Antibody variants against a Frankiaceae serine/threonine protein kinase

The starting design was an antibody Fv that could not be placed with confidence on its target, a serine/threonine protein kinase from Frankiaceae, of which the sequence shown may be one domain. Structures and binding effects alike were evaluated in silico, not measured.

Target: MAAPAPAPTSAAAPAAKPNPYTATQVCGSGYSQIDRHSLGSAMIYLLYDGSRNCVVTLKSGSGVGVAQAMGAWVQVEGSSTRQSDTGSFQYYAGPVYVTAPGKCVKWGGSHAGSTWTSGWEHCG

Starting design: VH: QVQLVQSGAEVKKPGASVKVSCKASGYTITDYWIHWVRQAPGQGLEWMGETLGPEGFGTYNEKFKGKATMTRDTSTSTAYMELSSLRSEDTAVYYCTIFLDEDVEDEYWGQGTLVTVSS VL: DIVMTQTPLSLSVTPGQPASISCRSSQSLLTENGINFLEWYLQKPGQSPKLLIYKASKPFSGVPDRFSGSGSGTGFTLKISRVEAEDVGVYYCFQDDQLPYTFGGGTKLEIK

Binder residues are marked HC (heavy chain) or LC (light chain), and numbering is sequential along each chain.

The first variant combined HC G58D in CDR-H2 with HC E102S in CDR-H3. For binding to the target, the pair was predicted to be detrimental. It added a negative charge to one loop and removed one from another, but neither design had a reliable pose, so no contact explained the result. The starting design remained the current lead.

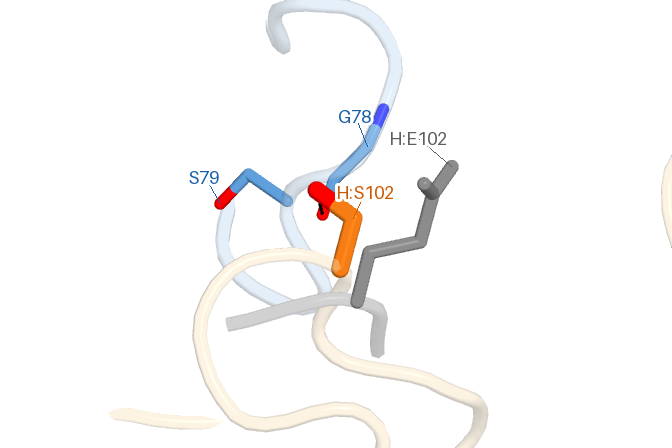
HC E102S near target G78 and S79, with the old side chain gray, the new one orange and target residues blue. The close-ups each come from a single predicted structure, whose polar contacts are dashed; the text counts only contacts that most of the models share.

LC P59L in CDR-L2 and LC D97I in CDR-L3 came next and, per the model, probably enhanced recognition of the target. The binder now had a defined pose, in which LC I97 formed a main-chain hydrogen bond with the backbone of target W120, while LC L59 made no lasting contact. Such a bond does not require isoleucine, and neither swap could be credited alone. Both were carried forward.

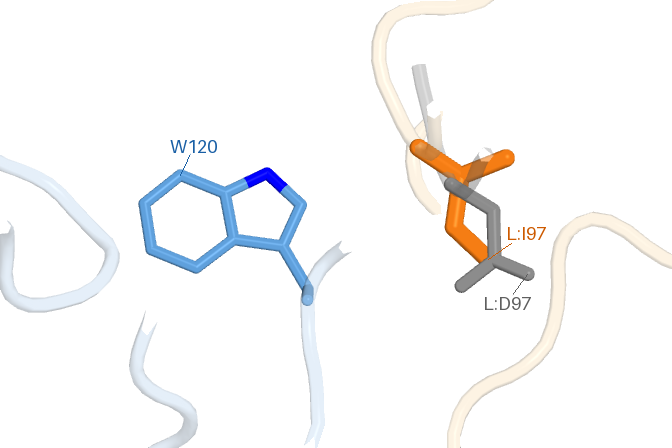
LC D97I beside target W120.

With HC E55W in CDR-H2 and HC D103R in CDR-H3, the predicted affinity fell. HC E55 had rested against target T86 and hydrogen-bonded to it, while HC D103 had grazed target G78. After the swaps the pose became uncertain. Tryptophan cannot accept a hydrogen bond as a carboxylate does, although the charge reversal at HC 103 could also have been responsible. Neither swap was kept.

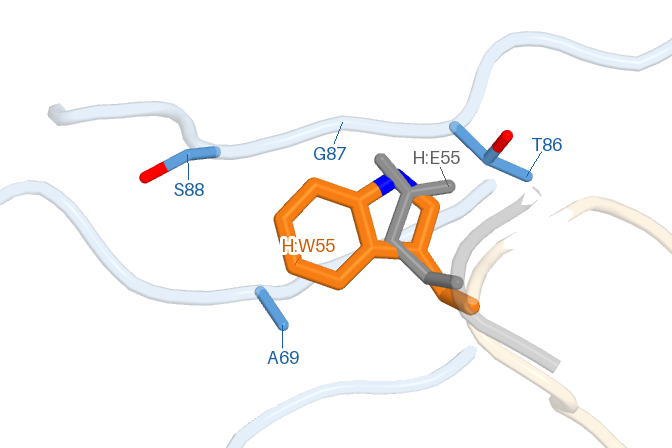
HC E55W with target A69, T86, G87 and S88.

HC W33V, alone in CDR-H1, sent predicted binding far above that of the current lead. The tryptophan had lain against target W73 and R82. Valine retained the R82 contact, and its backbone hydrogen-bonded to that of target S80. Hydrogen bonds also appeared from HC T59 to target T117 and from LC N33 to target E77. The smaller side chain probably let CDR-H1 approach the target loop closely enough to pair backbones. This variant became the current lead.

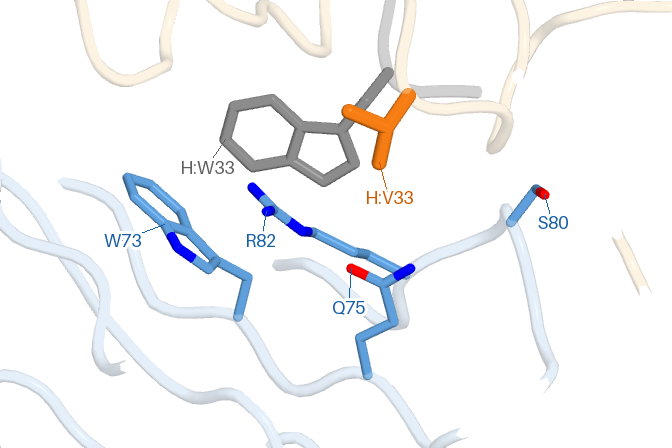
HC W33V with target W73, Q75, S80 and R82.

For the variant carrying HC L52I, HC E107I and LC E32S, the modelled interface bound better. In CDR-H2, HC L52 had contacted target R82, and isoleucine reached target W73 as well. HC 107 had no steady contact in either form. In CDR-L1, LC E32 had packed against target C123 and hydrogen-bonded to its backbone, whereas serine only brushed it. The added hydrophobic packing may have outweighed that loss, but no swap was isolated. All three were retained.

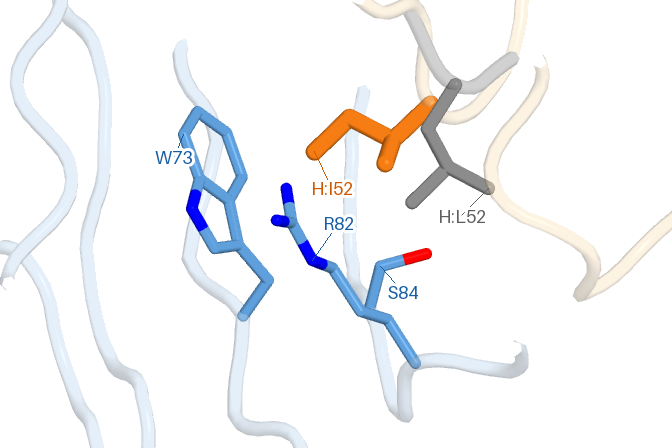
HC L52I with target W73, R82 and S84.

LC Q98R in CDR-L3 was predicted to be neutral for binding. Glutamine and arginine both merely skimmed target G119, so the new positive charge apparently found no partner. The current lead was unchanged.

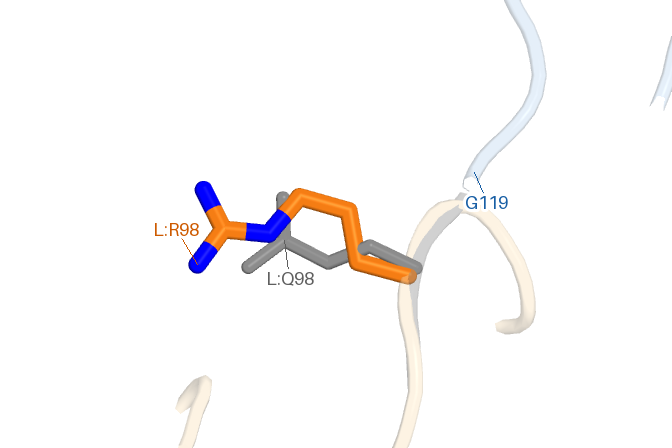
LC Q98R beside target G119.

Pairing LC Q98R with HC D106Y in CDR-H3 probably left recognition of the target intact, per the model. HC 106 made no persistent contact as aspartate or tyrosine, and LC R98 again only brushed target G119. Both positions appeared peripheral, and the variant was not adopted.

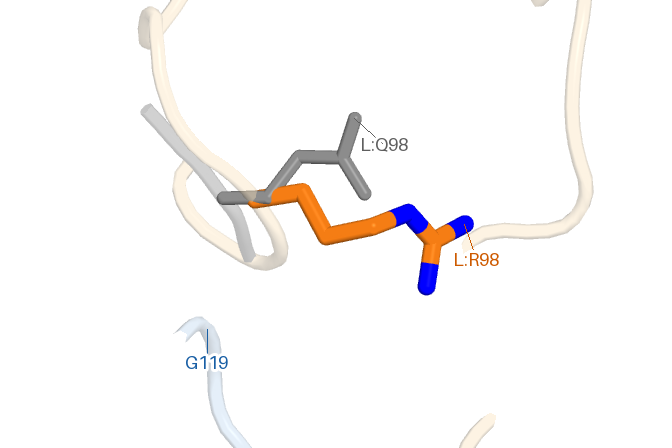
LC Q98R in the paired variant, with target G119.

With HC Y32L in CDR-H1 and HC E50Y in CDR-H2, the computed affinity fell. HC Y32 had packed against target S80 and T81, contacts that leucine did not maintain. HC E50 had formed a salt bridge with target R82. In an altered pose, the tyrosine replacing it lay against target E77 and G78 and hydrogen-bonded to E77. These new contacts apparently did not make up for the lost charge pair and ring packing, and both swaps were dropped.

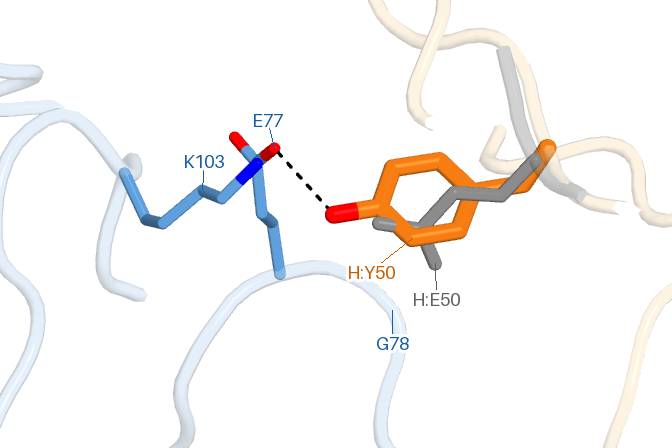
HC E50Y with target E77, G78 and K103, the old binder laid onto the new pose.

HC F99L in CDR-H3 brought predicted binding down relative to the current lead. Either residue made only glancing contact with target S80, so the contacts did not explain the loss. The ring may have helped support the loop's shape. Phenylalanine was kept.

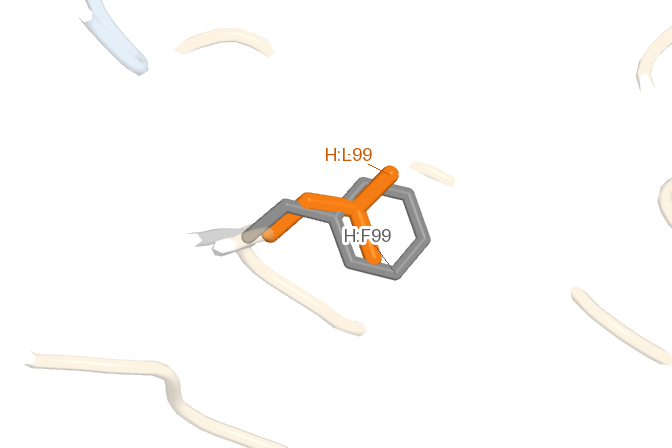
HC F99L, with no target residue close enough to be drawn.

For the variant combining the reversion LC I97D with LC Q98R, the modelled interface bound better. LC I97 had offered only a backbone pairing with target W120. Aspartate packed against W120 and hydrogen-bonded to its backbone, while its own backbone bonded to target K106. LC R98 still only skimmed target G119. Elsewhere, HC F57 traded target A69 for S110, and the hydrogen bonds from HC T59 to target T117 and LC N33 to target E77 disappeared. Because LC Q98R alone had been neutral, the aspartate was the likelier source of the gain, though the two may have cooperated. Both entered the current lead.

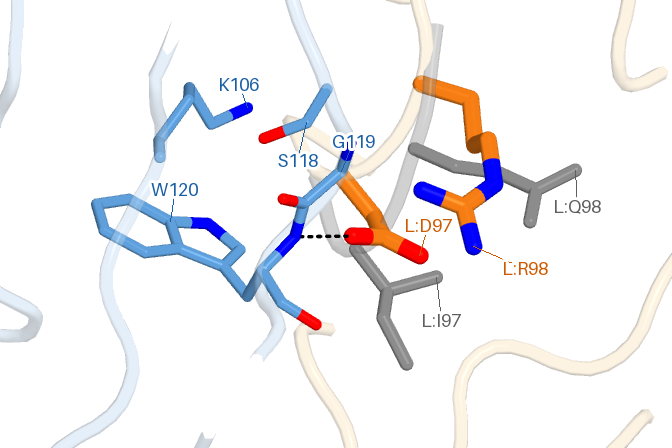
LC I97D and LC Q98R with target K106, S118, G119 and W120.

HC F99D, together with LC N33D and LC I35T in CDR-L1, was predicted to be strongly detrimental to binding. LC N33 had rested on target C123, while HC F99 and LC I35 had lightly touched target S80 and E77, respectively. No dependable pose remained. Added negative charge near target E77, or loss of the HC F99 ring again, may have contributed, but the effects could not be separated. The variant was discarded.

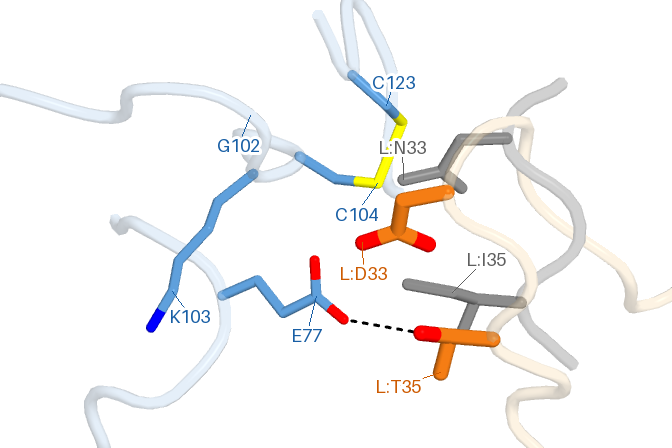
LC N33D and LC I35T with target E77, G102, K103, C104 and C123.

HC Y32G, HC I52L and LC T31L together probably impaired recognition severely, per the model. Glycine left only faint contact with target S80 and T81, and HC L52 held target W73 and R82 but lost S84. In CDR-L1, LC L31 added target W120 to that position's contacts with C104 and C123. HC E55 and LC N33 regained hydrogen bonds to target T86 and E77, respectively, but LC F37 lost target C104, and LC D97 lost its bonds to target K106 and W120. The losses across both chains seemed to outweigh the gains, and the current lead stood.

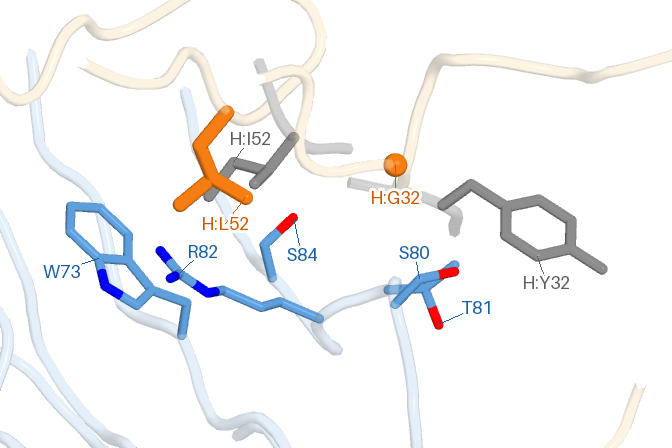
HC I52L and HC Y32G with target W73, S80, T81, R82 and S84.

With HC V33Y and LC D97M, the predicted affinity fell sharply. HC V33 had engaged target S80 and R82, and LC D97 target K106 and W120, but the variant could no longer be placed reliably. A large ring at HC 33 may have obstructed the backbone pairing, as inferred for tryptophan, while methionine removed a hydrogen-bonding carboxylate. Neither swap was kept.

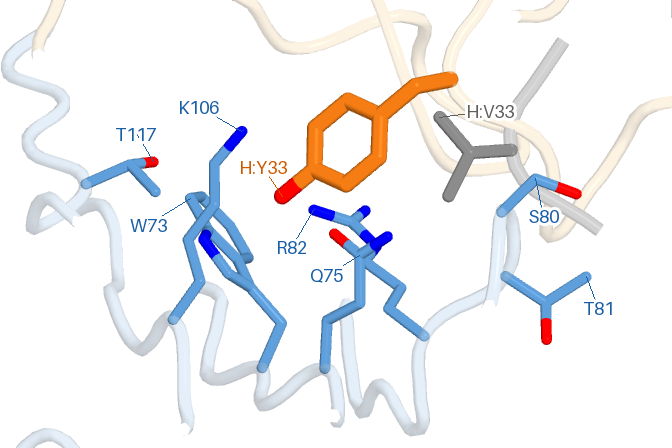
HC V33Y with target W73, Q75, S80, T81, R82, K106 and T117.

HC L100I in CDR-H3, with LC D96Y and LC Y101F in CDR-L3, put predicted binding far below that of the current lead. HC 100 grazed target G78, S79 and S80 either way. The backbone hydrogen bond of LC 96 moved from target K106 to W120, and LC F101 lacked the hydroxyl that had bonded to K106. LC D97 also lost its bonds to both residues. Dismantling the polar network around this lysine was the likeliest cause, and the swaps were dropped.

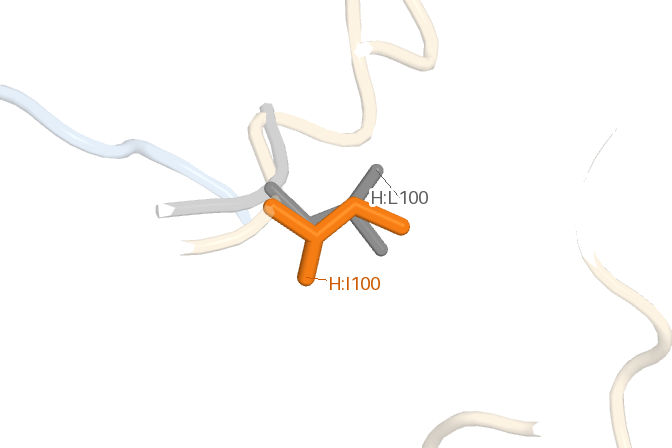
HC L100I, with no target residue near enough to be shown.

The best design overall carried HC W33V, L52I and E107I with LC E32S, P59L and Q98R, and was predicted to bind far better than the start, through a confidently modelled interface.

Best design: VH: QVQLVQSGAEVKKPGASVKVSCKASGYTITDYVIHWVRQAPGQGLEWMGETIGPEGFGTYNEKFKGKATMTRDTSTSTAYMELSSLRSEDTAVYYCTIFLDEDVEDIYWGQGTLVTVSS VL: DIVMTQTPLSLSVTPGQPASISCRSSQSLLTSNGINFLEWYLQKPGQSPKLLIYKASKLFSGVPDRFSGSGSGTGFTLKISRVEAEDVGVYYCFQDDRLPYTFGGGTKLEIK

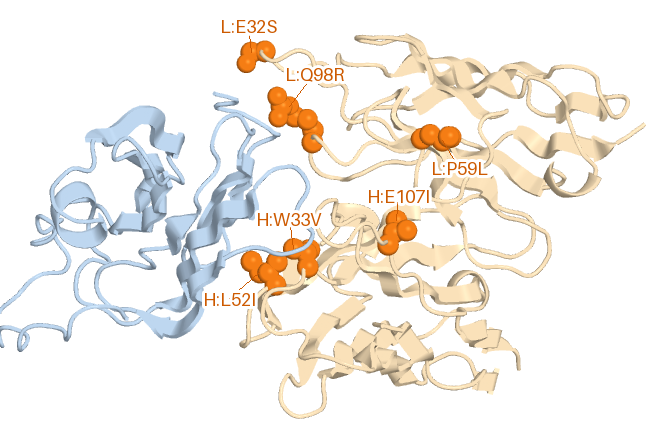
The whole final complex, target pale blue and binder pale orange, with side chains that differ from the start as orange spheres.

Overall, the predictions favored a binder that followed the target's E77–R82 loop closely, with backbone hydrogen bonds from HC D31, V33 and E102 and further bonds from HC D101 to target S80. The clearest preference was for a compact side chain at HC 33. An aromatic ring at HC 32 and complementary charges, HC E50 for target R82 and LC K55 for target E77, also featured in the favored interface. Hydrophobic HC I52 and F57 covered the strands around target W73.

On the light-chain side, the predictions favored hydrogen-bond acceptors around target K106, supplied by the backbones of LC D96 and D97 and the hydroxyl of LC Y101, with LC T31, N33 and F37 covering the patch of target C104, W120 and C123. They disfavored bulky rings at HC 33 and replacement of HC F99. On evidence from combined swaps only, they also disfavored trimming HC Y32, removing the HC E50 charge or disturbing the network around target K106.